User: How does a nanobody grip a helical surface where aromatic side chains lie among charged and polar ones? The target is a transglycosylase SLT domain protein from Paenibacillaceae.

Target sequence: MSMLRKKRLYAVIFIGTVLALFSSQWLGYLIYPIHYEQEIREIAKDYGVDPLFMAAIVRVESNFKPDKSSKKNAMGLMQIMPETGEWVLEQAGFRDNTIGDLYEPTLNLKTGAWYLRFLHNMYDGLEGERTDRDRMALVAAAYNAGPGKVRQWLNEGVWDGKEATLSEVPFGETRHYVHRVLYYYKKYEALYAEDWS

Starting nanobody: DVQLQESGGGSVQAGGSLTLSCTASGLIDNKVIMGWYRQAPGKERELIATIFYDGLSFYKDSVQGRFIITRDNTGDNTKSTVTLQMNRLKPEDTAVYYCNTSWWPSQDRTWGQGTRVTVSS

Modelled complex:
Amino acid sequence: MSMLRKKRLYAVIFIGTVLALFSSQWLGYLIYPIHYEQEIREIAKDYGVDPLFMAAIVRVESNFKPDKSSKKNAMGLMQIMPETGEWVLEQAGFRDNTIGDLYEPTLNLKTGAWYLRFLHNMYDGLEGERTDRDRMALVAAAYNAGPGKVRQWLNEGVWDGKEATLSEVPFGETRHYVHRVLYYYKKYEALYAEDWS
Amino acid sequence: DVQLQESGGGSVQAGGSLTLSCTASGLIDNKVIMGWYRQAPGKERELIATIFYDGLSFYKDSVQGRFIITRDNTGDNTKSTVTLQMNRLKPEDTAVYYCNTSWWPSQDRTWGQGTRVTVSS
């Protein structure tokens, strides 16, 4: 094998190796980063919620910005409303904290994870077969529109609580929200599930 | 209408144990949050333990490790029973203990009549 053919072979292998490493991991992590990764994993485990679903909620709500506030005073990473925050701080026993502390990342994530667990419990055991993604759609809808509104839709037969029928959810904002949460969940599952398992 | 029936209160010496029970009935949906509060004389009612439908529980620090809340949802979905096992009781645990249900987002809370616990030193 000539010297020139060996140099070309090594260049092809090097470029191919660089492209494979670059495209398989780096671009995915660049486009779909998870911030607060260790806190989300630990807190989600403690509250028995899917950590990548929780991360998708954080991405949609704040894009991982802990100081975000909304016009209605939703607070921090998971955009917790003041009334919800006060209720959870009491119910979860976070008594050394006040509502203003919800901008702190760890408390915000704990409060949000507790509330997600509550929402999962609320819709567990509904009649009909539902997948894990259907349950995530229900919880995401309730997180955005309020659990009372989602219960109303289920009771009136407007929505059967399945991803496949999400187009029947009356609120356009809520349909869009659920689509975004499930979209990021799928991306995060593809990128992080093996490592986070 | 939701009905709460509390039982199991009484008097014990410090270091003793008591078991409180609460049966909720007439629930539209037994997925409510259930919990125990207590109110000592001259103080506000305070939350001491809560429990989800699936049994996940949370405690006030002063009772953590001494009190155990459990929940029995067997039977029909209009009923649920919550038990509070109180161990290593202290005089500071003397209070009227109230069971409650809570359903977010209505913020409605249904309270029982309370059961008195007295812990003598």

Expert: It needs to cover the rings with nonpolar groups while giving nearby polar groups suitable partners. All structures and binding outcomes here are computed predictions, not measurements. Numbering is sequential along each chain, not by an antibody scheme. Each candidate is compared with the template, the best design so far.

User: In CDR2, the binder's Phe52 lies against target Trp114, Arg117, Phe118 and Asn121. What does Phe52→Val do?

Expert: It ranks far worse. Valine only grazes Trp114 and Asn121, and is probably too short to fill the space the ring occupied.

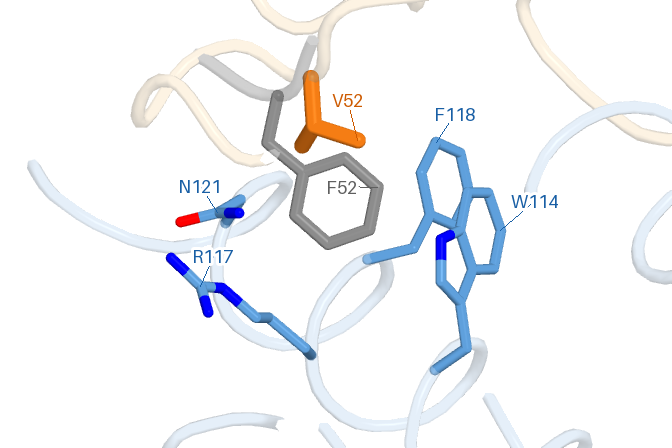
Phe52→Val beside Trp114, Arg117, Phe118 and Asn121, with the old side chain gray, the new one orange and target residues blue. Dashes in these pictures mark polar contacts in a single prediction; the text follows the consensus of the predictions, so the two can differ.

User: Binder Gln107 in CDR3 has no lasting contact with the target. What about Gln107→Lys?

Expert: The ranking hardly moves, so glutamine stays. Lysine forms a salt bridge with target Glu83, but binder Phe52 loses touch with Phe118. The new ion pair may barely repay the cost of shedding water.

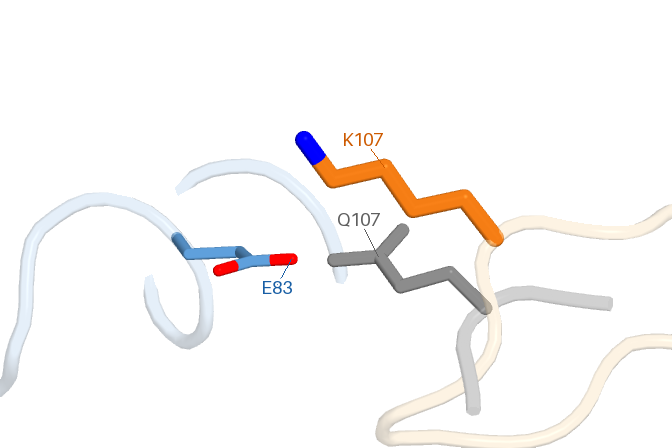
Gln107→Lys with target Glu83.

User: Binder Asp54 in CDR2 makes a salt bridge with target Arg117 and hydrogen bonds with Asn121. How does Asp54→Tyr fare?

Expert: A much weaker binder is expected. The complex cannot be modeled reliably, so the new contacts are unknown. Removing the charge that pairs with Arg117 is a plausible cause, as is the added bulk.

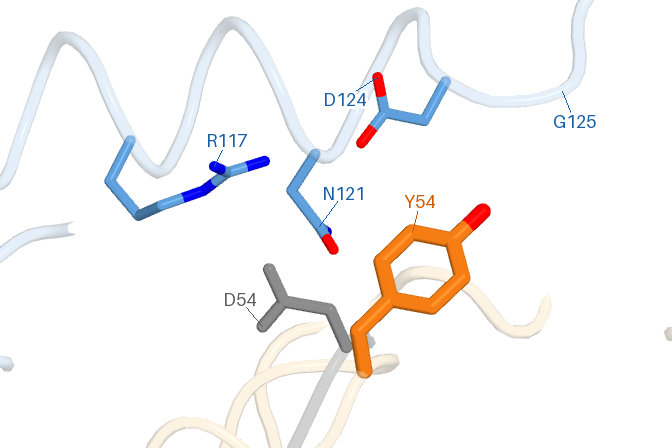
Asp54→Tyr with target Arg117, Asn121, Asp124 and Gly125.

User: The binder's Trp104 in CDR3 sits among target Glu83, Thr84, Trp87, Tyr115, Phe118 and Pro147, hydrogen bonding to Tyr115. And Trp104→Tyr?

Expert: The two rank about equally, and tryptophan is kept. Tyrosine touches the same residues and hydrogen bonds to Thr84 instead, suggesting that either polar aromatic ring can serve here.

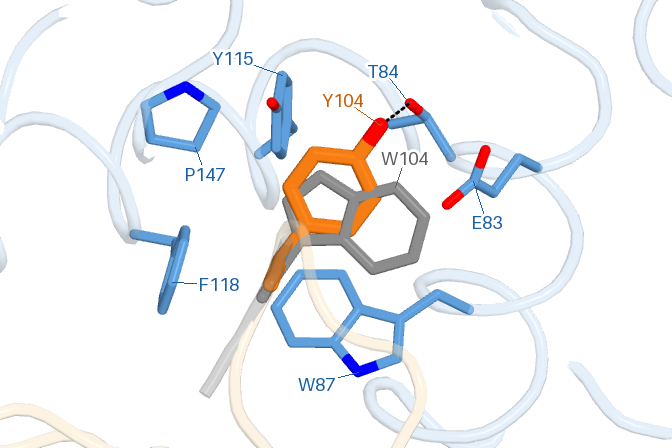
Trp104→Tyr amid target Glu83, Thr84, Trp87, Tyr115, Phe118 and Pro147.

User: Back at binder Phe52, against target Trp114, Arg117, Phe118 and Asn121, what comes of Phe52→Trp?

Expert: This candidate ranks far worse. Tryptophan still meets Trp114, Arg117 and Phe118 but not Asn121, and binder Asp54 loses some of its hold on that asparagine. The larger, rigid ring may crowd the loop.

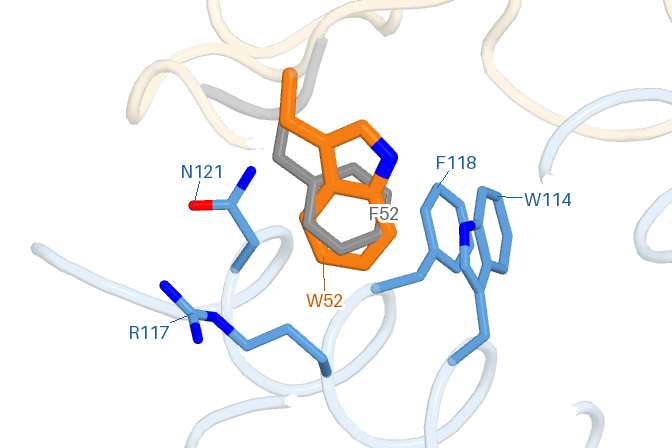
Phe52→Trp with target Trp114, Arg117, Phe118 and Asn121.

User: Binder Trp103 in CDR3 rests on target Met122 and Arg151. What follows from Trp103→Pro?

Expert: It is expected to be a stronger binder and becomes the template. Proline only brushes Phe118 and Met122, but the neighboring binder Trp104 leaves Trp87 and Tyr115 and now contacts Met122, Gly148 and Arg151. The gain probably comes from reshaping the loop and reseating that ring.

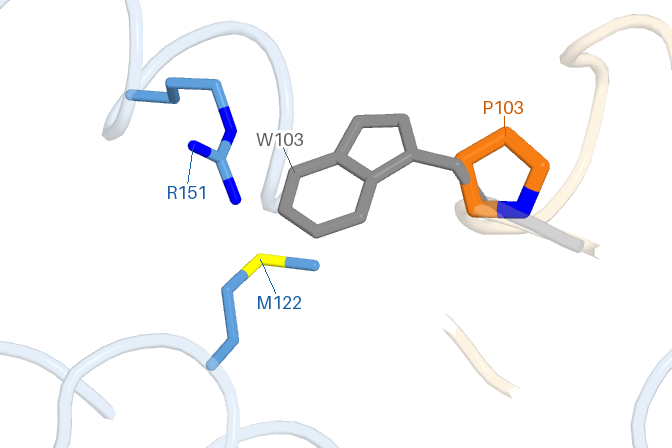
Trp103→Pro with target Met122 and Arg151.

User: Next door, binder Ser102 hydrogen bonds to target Trp87. What happens with Ser102→Gly?

Expert: The ranking is far worse, and no trustworthy pose emerges. Glycine lacks the hydroxyl and frees the backbone, so either a lost hydrogen bond or a looser CDR3 could be responsible.

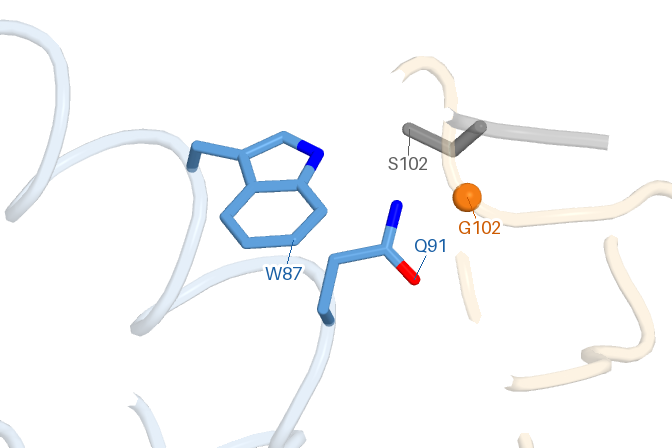
Ser102→Gly with target Trp87 and Gln91.

User: In this template, binder Leu56 in CDR2 leans on target Arg117. How does Leu56→Val compare?

Expert: Predicted binding is much weaker. Valine scarcely reaches Arg117, and binder Phe58 loses contact with Ala92. The position seems to need a longer side chain to cover the arginine's nonpolar stem.

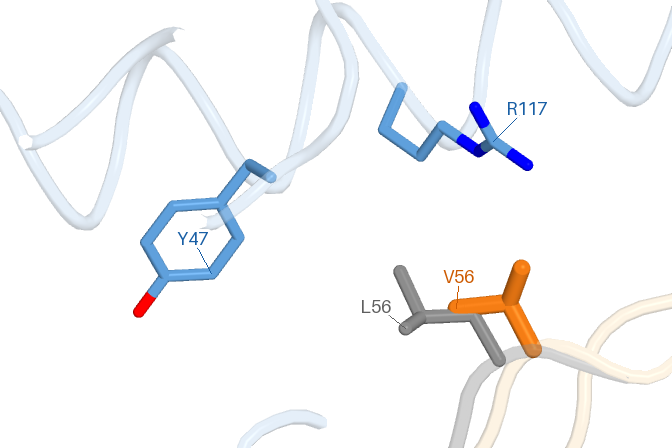
Leu56→Val with target Tyr47 and Arg117.

User: Binder Arg109 in CDR3 forms a salt bridge with target Glu90. What about Arg109→Tyr?

Expert: It ranks far worse. Tyrosine merely skims Gln91, and the bridge is gone. Despite some gains elsewhere, CDR1 suffers too: Asp29 loses its salt bridge to target Arg151, and Lys31 lets go of Met122 and Asp124. The ion pair may help orient the whole nanobody.

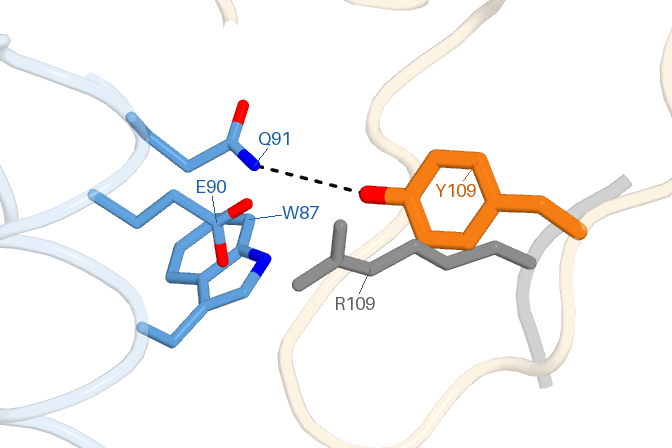
Arg109→Tyr with target Trp87, Glu90 and Gln91.

User: Returning to binder Leu56 on target Arg117, what does Leu56→Phe do?

Expert: This one ranks better and is carried forward as the template. Phenylalanine keeps Arg117 and reaches Tyr47, while binder Ser102 settles against Trp87. A broad ring likely spans a surface that leucine covers partly and valine hardly at all.

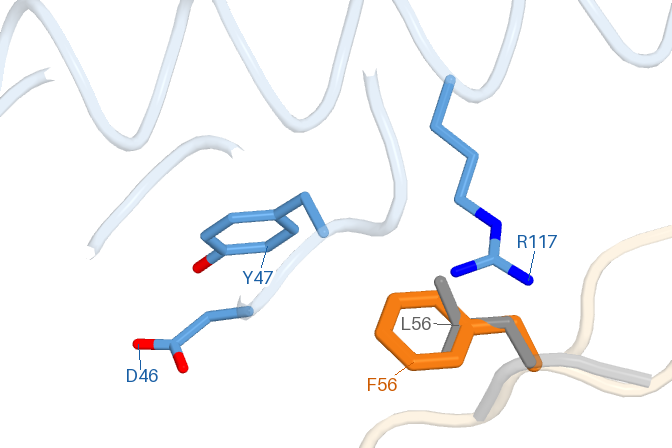
Leu56→Phe with target Asp46, Tyr47 and Arg117.

User: Binder Phe58 in CDR2 touches target Tyr47, Ala92 and Trp114. How does Phe58→Asp fare?

Expert: A weaker binder is expected. Aspartate keeps Ala92 and hydrogen bonds to Trp114 but loses Tyr47, and binder Trp104 slips off Phe118 and Pro147. A charge may be costly on this mostly nonpolar patch.

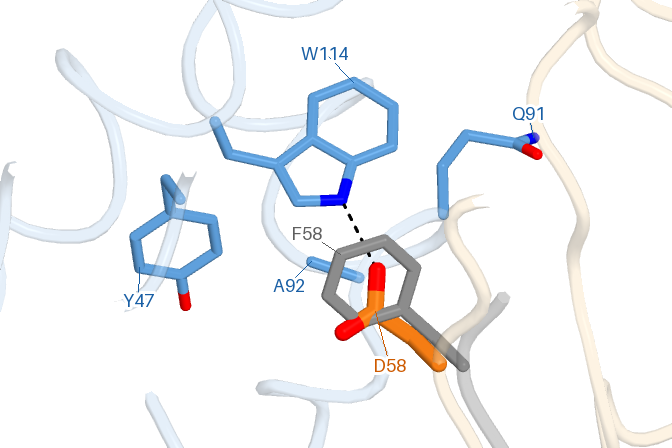
Phe58→Asp with target Tyr47, Gln91, Ala92 and Trp114.

User: Binder Phe52 still contacts target Trp114, Arg117, Phe118 and Asn121. What of Phe52→Met?

Expert: It ranks far better, making it the new template. Methionine holds Trp114, Arg117 and Phe118, while binder Phe56 gains Trp114 and Ile33 gains Gln91. Longer than valine and more pliable than either ring, it may let its neighbors seat more snugly. Asp54 loses its backbone hydrogen bond to Asn121, as it does with tryptophan, so that loss alone cannot explain either outcome.

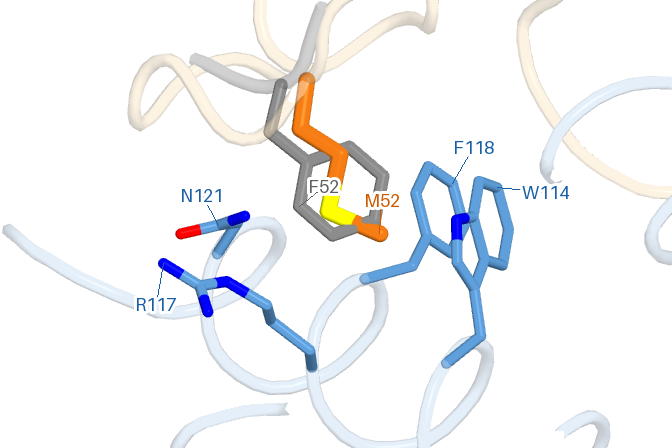
Phe52→Met with target Trp114, Arg117, Phe118 and Asn121.

User: In CDR1, binder Ile33 nestles against target Trp87, Gln91, Trp114 and Phe118. And Ile33→Leu?

Expert: Little changes in the ranking, so isoleucine remains. Leucine gives up Phe118 but keeps the rest, and binder Asp54 regains its backbone bond to Asn121. Similar size and greasiness seem to matter more than branching.

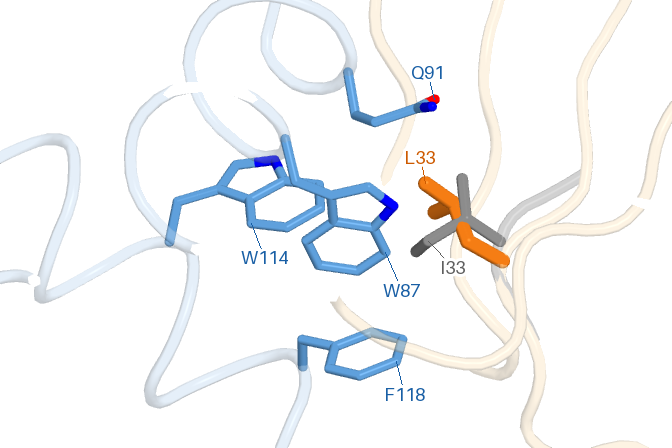
Ile33→Leu with target Trp87, Gln91, Trp114 and Phe118.

User: Binder Lys31 in CDR1 lies along target Met122 and hydrogen bonds to the backbone of Asp124. What does Lys31→Gln bring?

Expert: The swap ranks worse. Glutamine touches Asn121 and Met122 but makes no bond to Asp124. Lysine's reach and positive charge probably suit that spot better.

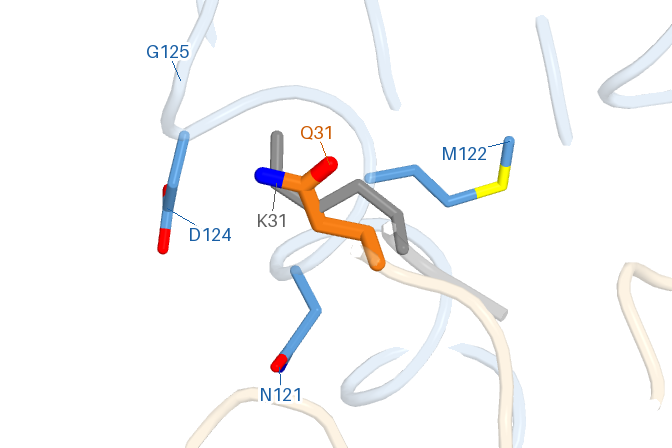
Lys31→Gln with target Asn121, Met122, Asp124 and Gly125.

User: Binder Phe58 now rests on target Ala92 and Gly93. How about Phe58→Asn?

Expert: It ranks about level with the template, which is retained. Asparagine keeps only Ala92, so the ring appears dispensable here. That fits the idea that aspartate's charge is the problem, though the two swaps are made on different templates.

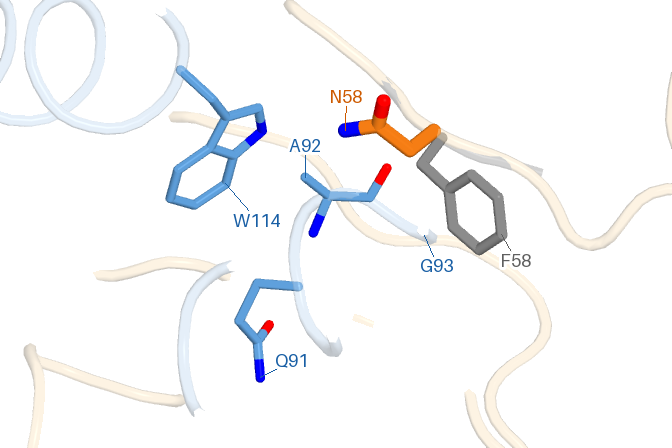
Phe58→Asn with target Gln91, Ala92, Gly93 and Trp114.

User: Binder Pro105 in CDR3 sits against target Thr84, Trp87 and Tyr115. What happens with Pro105→Ser?

Expert: Expected binding is much the same, and proline stays. Serine makes only glancing contact with Glu83 and Trp87. The contacts don't explain why losing that packing costs so little.

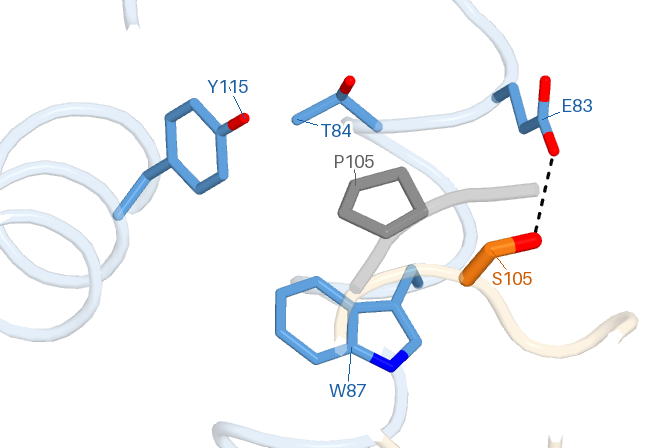
Pro105→Ser with target Glu83, Thr84, Trp87 and Tyr115.

User: Which design is best overall?

Expert: The one carrying Trp103→Pro, Leu56→Phe and Phe52→Met. It ranks far better than the starting nanobody, and its interface is modeled with confidence.

Final sequence: DVQLQESGGGSVQAGGSLTLSCTASGLIDNKVIMGWYRQAPGKERELIATIMYDGFSFYKDSVQGRFIITRDNTGDNTKSTVTLQMNRLKPEDTAVYYCNTSPWPSQDRTWGQGTRVTVSS

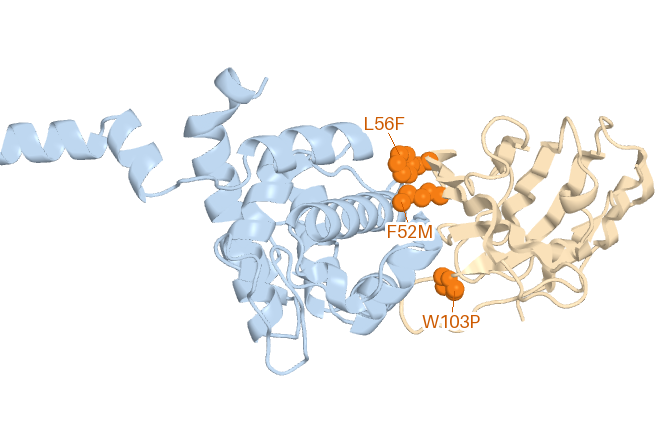
The whole final complex, with the target pale blue, the binder pale orange and side chains that differ from the start as orange spheres.

User: So what does this target want from a binder?

Expert: The predictions favor well-fitted nonpolar side chains over target Trp114, Arg117 and Phe118: flexible methionine at binder position 52, an aromatic ring at 56 that extends to Tyr47, and isoleucine or leucine at 33. In CDR3 they favor proline at 103, with the ring at 104 lying against target Phe118, Met122, Pro147, Gly148 and Arg151.

Around that core, they favor keeping the binder's polar partners: Asp54 for target Arg117 and Asn121, Arg109 for Glu90, Ser102 for Trp87, and Lys31 for the backbone of Asp124. Binder positions 58, 105 and 107 tolerate some change. The things to avoid are short valine at 52 or 56, bulky tryptophan at 52, a negative charge at 58, and swaps that strip away those polar partners.